Researcher: The target is an ANR family transcriptional regulator from Pasteurellaceae, or possibly one domain of it: MDEKEQKHKEVAEKAAETERNGDYEKAARYWTKASLLTAKSAEFNWCNARSQFCQRMATRPFTGASK

The starting binder is an antibody Fv: VH: QVQLPESGPRLVKPSETLSLTCSVSGESIISTDTLWTWIRQHPGKGLEWIGNIYDEEVINYSPSLKTRLTISIDTSKNQFYLRLNSATAADTAVYYCARNRLDQITPFTSAFLMDVWGQGTTVTVSS VL: DIVMTQSPLSLPVTPGEPASISCRSSQSLLHSNGYNYVDWYLQKPGQSPQLLIYLASNRASGVPDRFSGSGSGTYFTLKISRVEAEDVGVYYCMQNLQPNPTFGQGTKVEIK

Predicted complex (target, then binder):
Amino acid sequence: MDEKEQKHKEVAEKAAETERNGDYEKAARYWTKASLLTAKSAEFNWCNARSQFCQRMATRPFTGASK
Amino acid sequence: QVQLPESGPRLVKPSETLSLTCSVSGESIISTDTLWTWIRQHPGKGLEWIGNIYDEEVINYSPSLKTRLTISIDTSKNQFYLRLNSATAADTAVYYCARNRLDQITPFTSAFLMDVWGQGTTVTVSS
Amino acid sequence: DIVMTQSPLSLPVTPGEPASISCRSSQSLLHSNGYNYVDWYLQKPGQSPQLLIYLASNRASGVPDRFSGSGSGTYFTLKISRVEAEDVGVYYCMQNLQPNPTFGQGTKVEIK
């Protein structure tokens, strides 16, 4: 496996784990980073869509702690 | 309003390093959703993508320039940079920086769009 | 790398008449999400490029509706329904499917 594609897999797994843990700000950055580590167009677009989703979740006020 | 002025020496001698700075104003260079991008245009010719940078770890280079090319970022100065080693006359061009921002078109579709460009700076490589 | 090939490379136009520019890609730009990842830029004389059309057919903010994009797979068209004097410049298509985007050669549109 290509070193860049191996890093893509690792970062994407980290993004998914971070998202499941509810840390959407960090997950968004990991998803964008993952998208930039693959030459596969489907993976590129999927990761960017997840990043945008996580960015919206990170700015939602439903946590109650944010003003 | 975001602006991306390019700066650097306008004349570079052959074999020396071509070095340019893009200064980002109107927003932070630290962004979840932006690739900071270099593009050039040779005299009388079309646009050529050079490379982009997301952060210190994620940098993409044009295959034709990769062996001579370094792109870097300084978040404290809100700037990103282009270094092209071993310059030749073939590197004479107008150099642009651009903001390549992730835009979500639908909940399942996104694209990086180059929506803001610098004014361009002409670099001439000659004796 | 995906090669983008434009036709024509030079397009003299008469104001008020339609204009059409084509772009072919060496590989399909159609993603499984149903979108074609091709964008169009205009570089007016003495200016930086500006985004006109993204994902084959979507107009960028502030772009007049006389500009339209169409096509799928490997063949794409930019049309100007009624050319105005301010539309002169060089038009570029670009594939945006891969992380390394590539531009077409450009089509110079000028008043004849």
């Amino acid at each position: 496996m290509d070193e860049k594609e191996q890093k893509h897999k690792e970062v994407a797994e980290k993004a998914a784990e971070t998202e499941r843990n509810g840390d959407y700000e960090k997950a968004a950055r990991y998803w964008t980073k993952a998208s930039l580590l693959t030459a596969k167009s489907a993976e590129f677009n999927w990761c960017n869509a997840r990043s945008q989703f996580c960015q919206r979740m990170a700015t939602r006020p439903f946590t109650g702690a944010s003003k | 309003q975001v602006q991306l002025p390019e700066s650097g020496p306008r004349l570079v001698k052959p074999s020396e390093t071509l070095s340019l700075t893009c200064s980002v104003s109107g927003e932070s260079i630290i962004s979840t959703d932006t690739l900071w991008t270099w593009i050039r245009q040779h005299p009388g010719k079309g646009l050529e993508w050079i490379g982009n940078i997301y952060d210190e770890e994620v940098i993409n280079y044009s295959p034709s320039l990769k062996t001579r090319l370094t792109i870097s970022i300084d978040t404290s100065k809100n700037q990103f940079y282009l270094r092209l080693n071993s310059a030749t006359a073939a590197d004479t061009a107008v150099y642009y920086c651009a903001r390549n921002r992730l835009d979500q078109i639908t909940p399942f579709t996104s694209a990086f769009l180059m929506d803001v460009w610098g004014q361009g700076t002409t670099v001439t490589v000659s004796s | 790398d995906i090669v983008m090939t434009q036709s024509p490379l030079s397009l003299p136009v008469t104001p008020g008449e339609p204009a059409s520019i084509s772009c072919r890609s060496s590989q399909s730009l159609l993603h499984s999400n149903g979108y074609n990842y091709v964008d169009w830029y205009l570089q007016k004389p003495g200016q930086s490029p500006q985004l006109l059309i993204y994902l084959a057919s979507n107009r960028a903010s502030g772009v007049p509706d006389r500009f339209s994009g169409s096509g799928s797979g490997t063949y794409f068209t930019l049309k100007i329904s009624r050319v105005e004097a301010e539309d002169v410049g060089v038009y570029y298509c670009m594939q945006n499917l891969q992380p390394n985007p590539t531009f077409g050669q450009g089509t110079k549109v000028e008043i004849k």

Where do they meet?

Modeller: On a mostly helical surface. The heavy loops cover target R29, T32, K33 and L36 and reach F44, N48, Q52 and Q55, while the light chain meets S41 and N45. All structures and binding changes here are computed, not measured. Numbering runs sequentially along each chain, and binder residues are labelled heavy or light. Each step edits the template, the best design so far.

Researcher: The first step is heavy D33E and L35G with light Y37L. What happens?

Modeller: Heavy D33 grazes target Q55, heavy L35 packs against L36, and light Y37 hydrogen-bonds to N45. The edits are predicted to diminish binding, and no reliable pose emerges. Removing a hydrophobic contact and a hydrogen bond together may be too much.

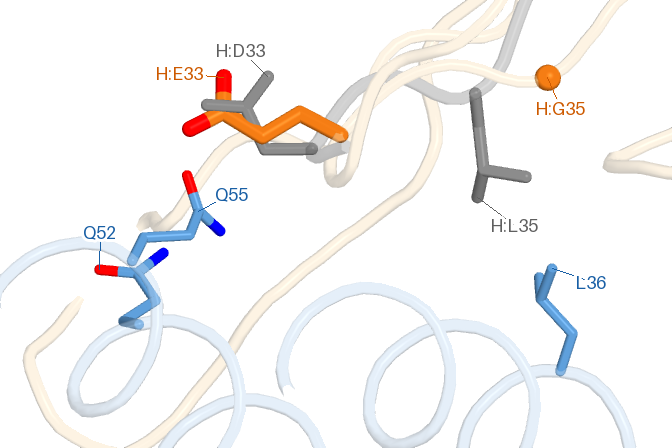
Heavy D33E and L35G near target L36, Q52 and Q55, with old side chains gray, new ones orange and target residues blue. These views use one predicted model apiece and draw its polar contacts as dashes; some don't hold up in repeat predictions, and the text doesn't count them.

Researcher: What about heavy T32Q and L102S with light H31T?

Modeller: Heavy T32 lies against target A28, R29 and Q55, heavy L102 against N48, and light H31 against S41 and N45. Predicted binding is about unchanged, so the template stays. The pose shifts and the new residues make little contact, which leaves the even result unexplained.

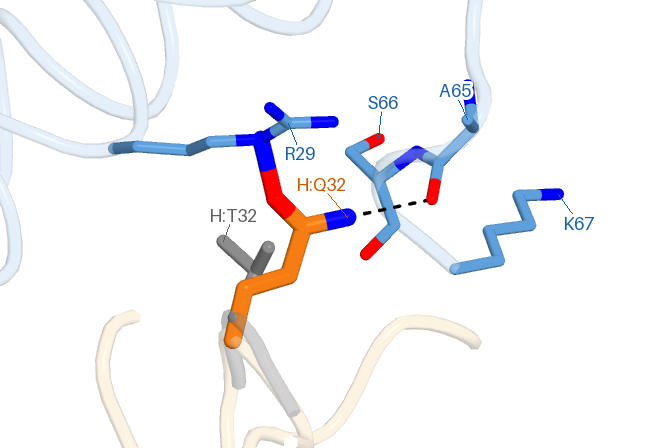
Heavy T32Q with target R29, A65, S66 and K67, the old binder overlaid on the new pose.

Researcher: And heavy S31F and Y54S with light P99H?

Modeller: The heavy S31 backbone bonds to target R29, heavy Y54 rests on R29, T32 and L36, and light P99 brushes T38 and A39. This is expected to be a weaker binder, with no dependable pose. Losing the broad tyrosine ring is a plausible cause, though it isn't isolated.

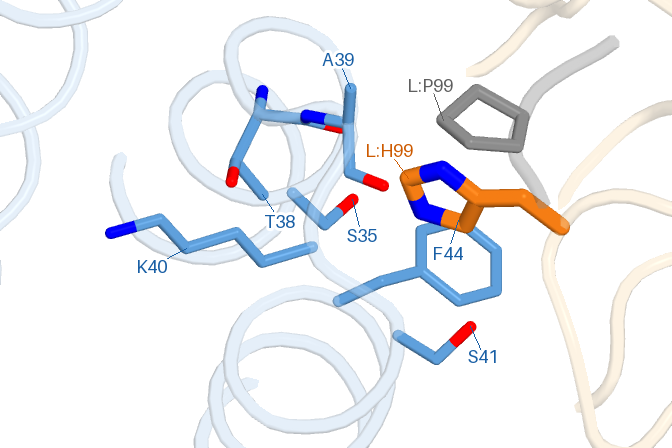
Light P99H beside target S35, T38, A39, K40, S41 and F44.

Researcher: What does light H31G do alone?

Modeller: The histidine packs against target S41 and N45 and hydrogen-bonds to N45. Removing it is predicted to boost binding, and this becomes the template. Glycine makes no lasting contact, so the benefit may come from relieved crowding or a more flexible loop.

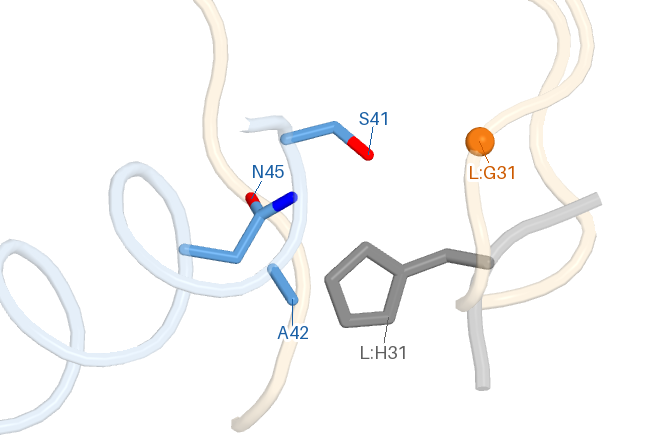
Light H31G near target S41, A42 and N45.

Researcher: Next are heavy T32I and Y54F with light N33D.

Modeller: Heavy T32 touches target A28, R29 and Q55, heavy Y54 covers T32, K33 and L36, and light N33 has no stable partner. A stronger binder is expected, and all three edits carry forward. Isoleucine adds E25 and a backbone hydrogen bond to target T32, while phenylalanine adds R29. Light D33 stays unpaired, and light Y37 loses its N45 bond. Fuller nonpolar packing along the helix probably helps.

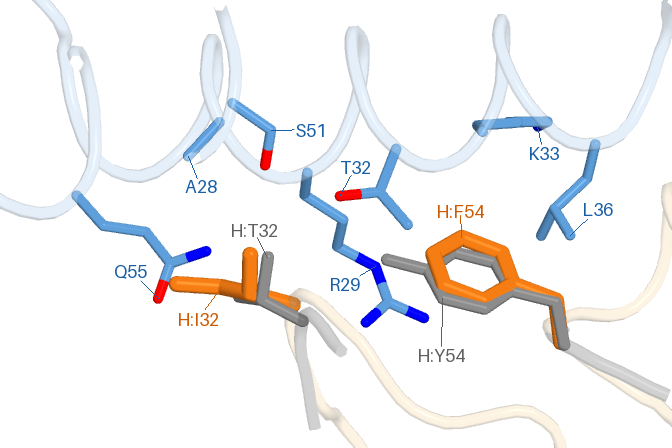
Heavy T32I and Y54F against target A28, R29, T32, K33, L36, S51 and Q55.

Researcher: How about heavy D33R and F54Y with light P99R?

Modeller: Heavy D33 only skims target T32 and Q55, heavy F54 covers R29, T32, K33 and L36, and light P99 makes no regular contact. Together they are predicted to boost binding, giving a new template. Heavy R33 hydrogen-bonds to S51 and Q55 and packs on Q52, and light R99 reaches F44. The restored tyrosine keeps the same contacts, so the arginines' reach is the likelier explanation.

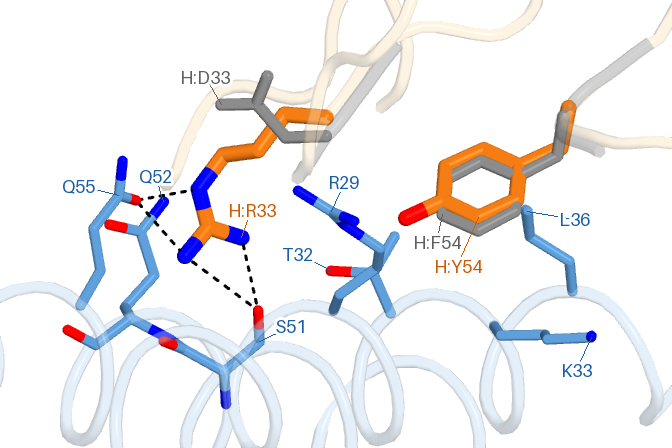
Heavy F54Y and D33R with target R29, T32, K33, L36, S51, Q52 and Q55.

Researcher: What follows from heavy L102F, F108L and F112Q?

Modeller: Heavy L102 sits on target N48, heavy F108 grazes N45, and heavy F112 lies against L36 and F44. The result is expected to be a weaker binder. Heavy F102 spreads onto target T32, L36 and F44, and light R99 gains partners, but heavy Q112 keeps only F44 and heavy R33 loses its Q52 packing and side-chain bonds to S51 and Q55. Those losses may outweigh the gains.

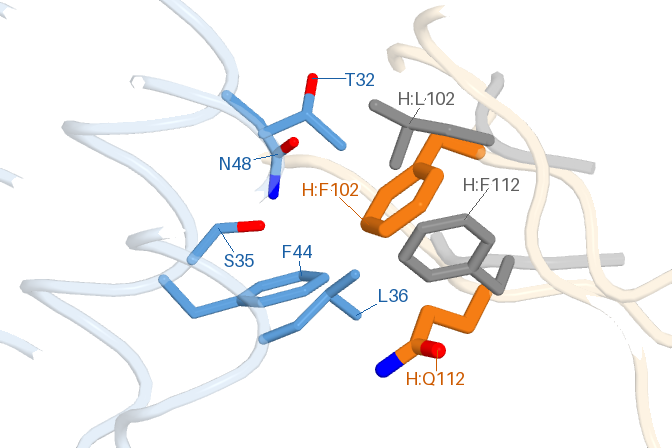
Heavy L102F and F112Q near target T32, S35, L36, F44 and N48.

Researcher: Suppose the edits are heavy Y54V, L102V and S110E.

Modeller: Heavy Y54 spans target R29 through L36, heavy L102 and S110 both touch N48, and the serine's backbone bonds to N45. This step is predicted to diminish binding sharply, leaving no trustworthy pose. The valines may be too short and the glutamate too bulky, but their effects can't be separated.

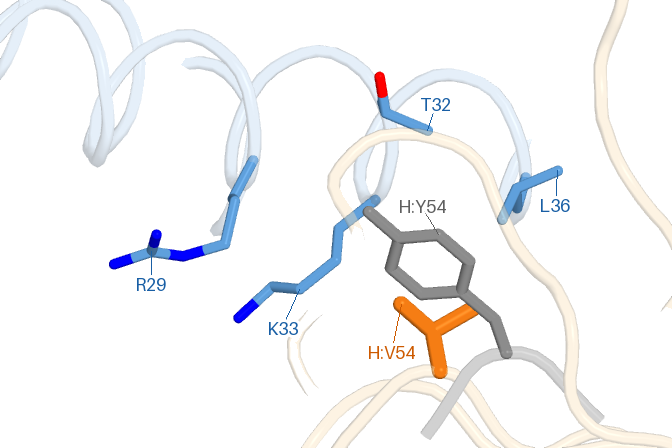
Heavy Y54V facing target R29, T32, K33 and L36.

Researcher: And heavy L102R and F112S with light G31D?

Modeller: The template has heavy L102 on target N48, heavy F112 on L36 and F44, and light G31 just brushing S41. A much weaker binder is expected. Heavy R102 meets F44 and light D31 bonds to S41, but heavy S112 loses touch and heavy R33 gives up contacts at S51 and Q52. Uncovering the hydrophobic L36 and F44 patch could be costly.

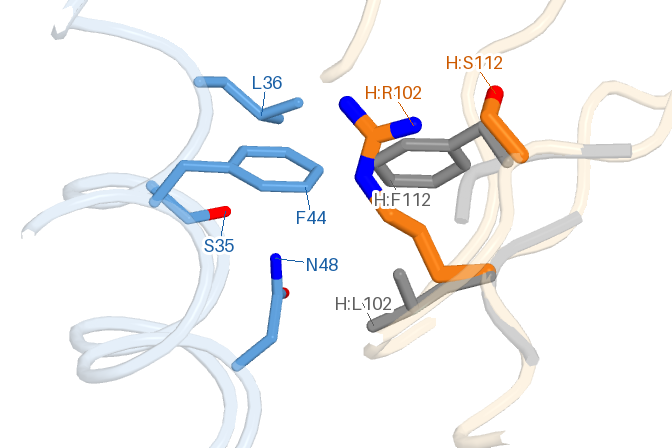
Heavy L102R and F112S beside target S35, L36, F44 and N48.

Researcher: What of heavy R33T, D55Y and T109I?

Modeller: Heavy R33 engages target S51, Q52 and Q55, heavy D55 forms a salt bridge with K33, and heavy T109 skims N45. These are predicted to diminish binding greatly. Threonine falls out of contact, tyrosine only grazes R29, and isoleucine still skims N45. A new salt bridge from heavy E56 to R29 apparently can't replace the lost polar anchors.

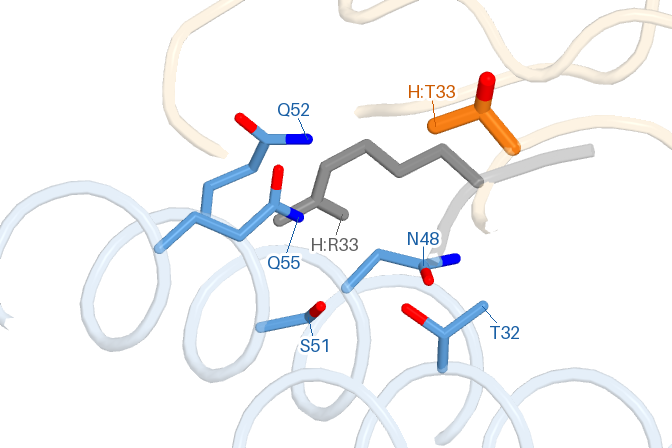
Heavy R33T near target T32, N48, S51, Q52 and Q55.

Researcher: Then heavy I32T and R33D, both reversions, with light R99H?

Modeller: Heavy I32 packs on target A28, R29 and Q55, heavy R33 holds S51, Q52 and Q55, and light R99 touches F44. The combination is expected to be a weaker binder. Threonine drops R29, aspartate bonds to target T32, Q52 and Q55 but misses S51, and histidine bonds to the T38 backbone. The new hydrogen bonds seem not to repay the lost packing.

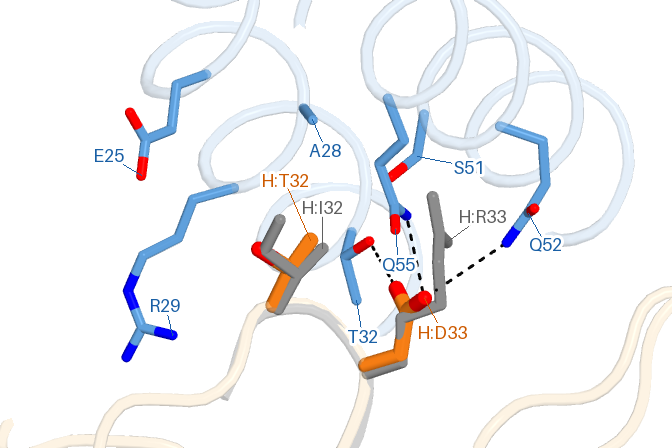
Heavy I32T and R33D with target E25, A28, R29, T32, S51, Q52 and Q55.

Researcher: What about heavy Y54I by itself?

Modeller: The tyrosine lies across target R29, T32, K33 and L36. This one edit is predicted to diminish binding steeply. Isoleucine retains only K33 and L36, heavy R33 loses bonds to S51 and Q55, and heavy E57 loses a salt bridge to K7. Hydrophobicity alone seems insufficient: a flat ring probably seats the neighbouring loops as well.

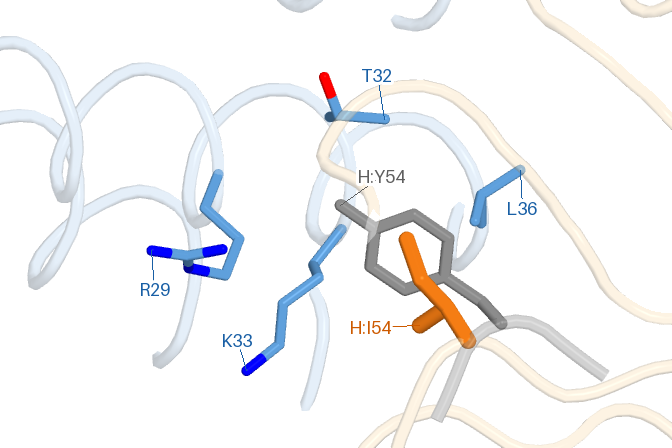
Heavy Y54I against target R29, T32, K33 and L36.

Researcher: How do heavy R33Y and Y54F with light D33L fare?

Modeller: Heavy R33 bonds to target S51 and Q55, heavy Y54 covers its usual stretch of helix, and light D33 by now bonds to N45. The prediction is for a weaker binder. Phenylalanine preserves the ring's contacts, while heavy Y33 only packs on Q52 and Q55, and light L33 on N45. Trading hydrogen bonds for packing at these polar residues likely hurts.

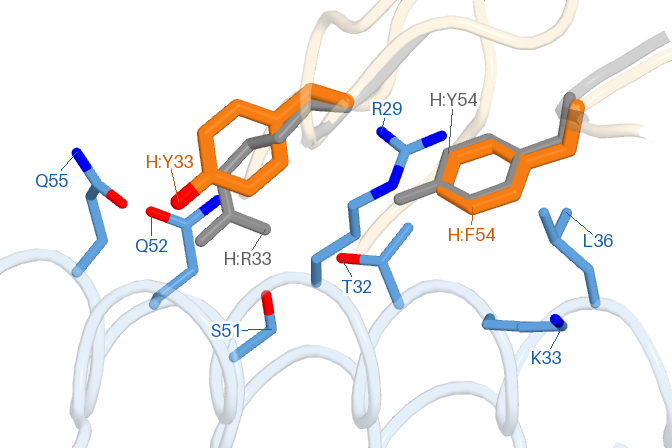
Heavy Y54F and R33Y near target R29, T32, K33, L36, S51, Q52 and Q55.

Researcher: And heavy I30Q and E57Q with light D33F?

Modeller: Heavy I30 touches target R29, heavy E57 forms salt bridges with K7 and K33, and light D33 bonds to N45. Binding is predicted to hold about level, and the template stays. Heavy Q30 bonds to R29 through its backbone, heavy Q57 hydrogen-bonds to K33, and light F33 grazes N45. New backbone bonds to K4 and S41 may offset the losses.

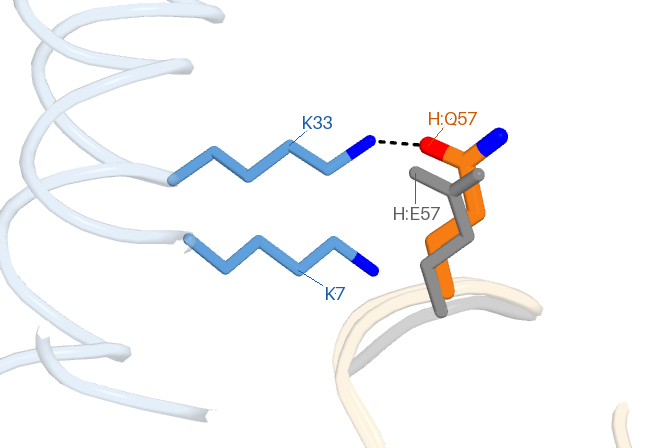
Heavy E57Q with target K7 and K33.

Researcher: What comes of heavy I32L and R33T with light D33R?

Modeller: Heavy I32 rests on target A28, R29 and Q55, with a backbone bond to target T32. Heavy R33 bonds to S51 and Q55, and light D33 to N45. The edits are predicted to diminish binding. Leucine keeps the packing without the bond, threonine scarcely reaches Q55, and light R33 finds no partner. The missing hydrogen bonds are a likely reason.

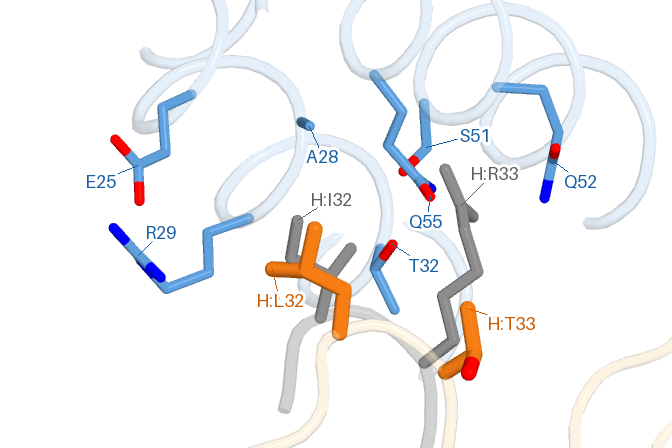
Heavy I32L and R33T beside target E25, A28, R29, T32, S51, Q52 and Q55.

Researcher: What about heavy D103R and F112R?

Modeller: Heavy D103 has no lasting contact, and heavy F112 packs on target L36 and F44. The pair is expected to give a stronger binder and becomes the template. Heavy R103 stays unpaired, heavy R112 keeps F44, and heavy L102 takes over L36. Backbone bonds form to K4 and S41, although heavy E57 loses its K7 salt bridge. Arginine's long chain may cover F44 better than glutamine or serine, but neither edit can be credited alone.

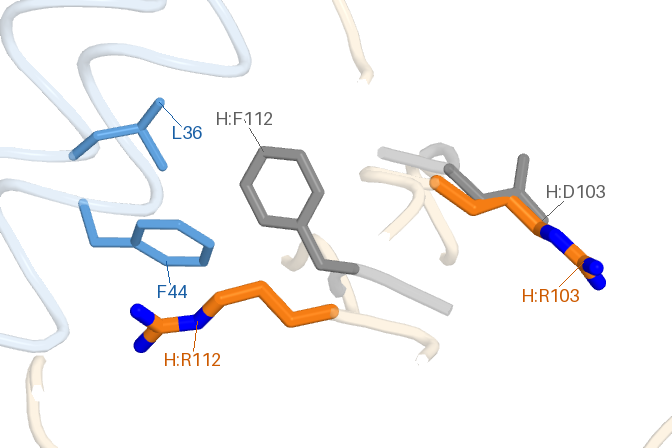
Heavy F112R and D103R with target L36 and F44.

Researcher: And heavy T34L and E56S with light A56V?

Modeller: None of the three consistently touches the target. Predicted binding is essentially the same, so they aren't kept. The replacements also stay out of contact, and the gains and losses elsewhere presumably cancel.

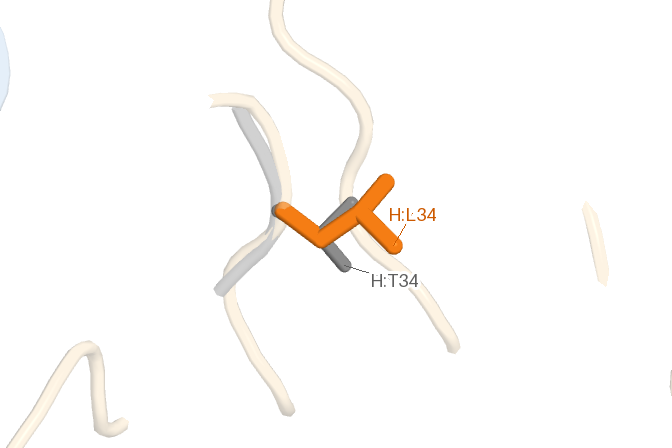
Heavy T34L, with no target residue near enough to draw.

Researcher: What does light R99F do?

Modeller: Light R99 now forms salt bridges with target D2 and E5, bonds to the L37 backbone, and packs on K4, L37, T38 and A39. The edit is predicted to leave binding about unchanged, and arginine stays. Phenylalanine keeps the packing without the polar bonds, suggesting that filling this space matters more than charge.

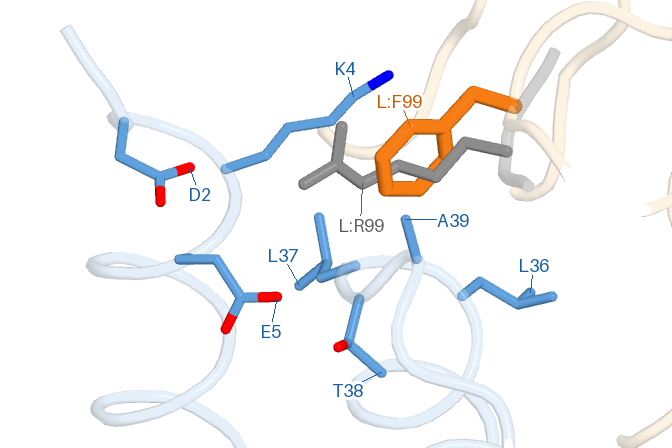
Light R99F among target D2, K4, E5, L36, L37, T38 and A39.

Researcher: Which design is best overall?

Modeller: The template from the heavy D103R and F112R step: VH: QVQLPESGPRLVKPSETLSLTCSVSGESIISIRTLWTWIRQHPGKGLEWIGNIYDEEVINYSPSLKTRLTISIDTSKNQFYLRLNSATAADTAVYYCARNRLRQITPFTSARLMDVWGQGTTVTVSS VL: DIVMTQSPLSLPVTPGEPASISCRSSQSLLGSDGYNYVDWYLQKPGQSPQLLIYLASNRASGVPDRFSGSGSGTYFTLKISRVEAEDVGVYYCMQNLQRNPTFGQGTKVEIK

It carries heavy T32I, D33R, D103R and F112R, with light H31G, N33D and P99R. It is expected to be a much stronger binder than the start, and its interface is confidently predicted.

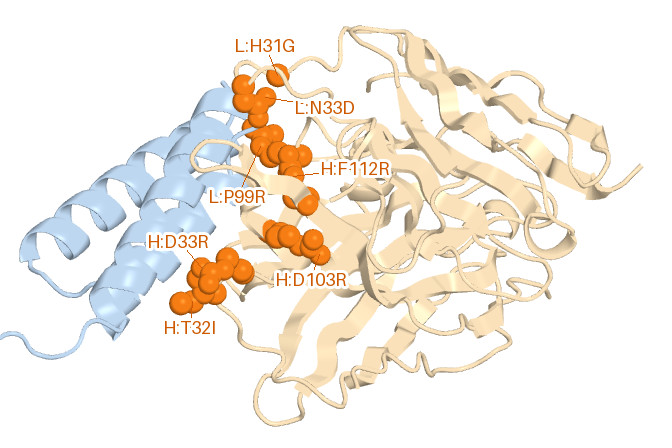
The final complex, with the target pale blue, the binder pale orange and side chains that differ from the start as orange spheres.

Researcher: So what does this target want from a binder?

Modeller: The predictions favor an aromatic ring at heavy 54, lying across target R29, T32, K33 and L36. They favor arginine at heavy 33 for the polar Q52 and Q55 region, isoleucine at heavy 32 against A28, and an acid at heavy 55 facing R29 and K33. Target L36 and F44 seem best covered by leucines at heavy 35 and 102 and a long side chain at heavy 112. The light chain does well with glycine at 31 and a large residue, arginine or phenylalanine, at 99.

The predictions argue against non-aromatic residues at heavy 54, replacing heavy R33, and shortening heavy 112. Only light H31G, heavy Y54I and light R99F appear as single edits, so the other preferences are inferred from combinations.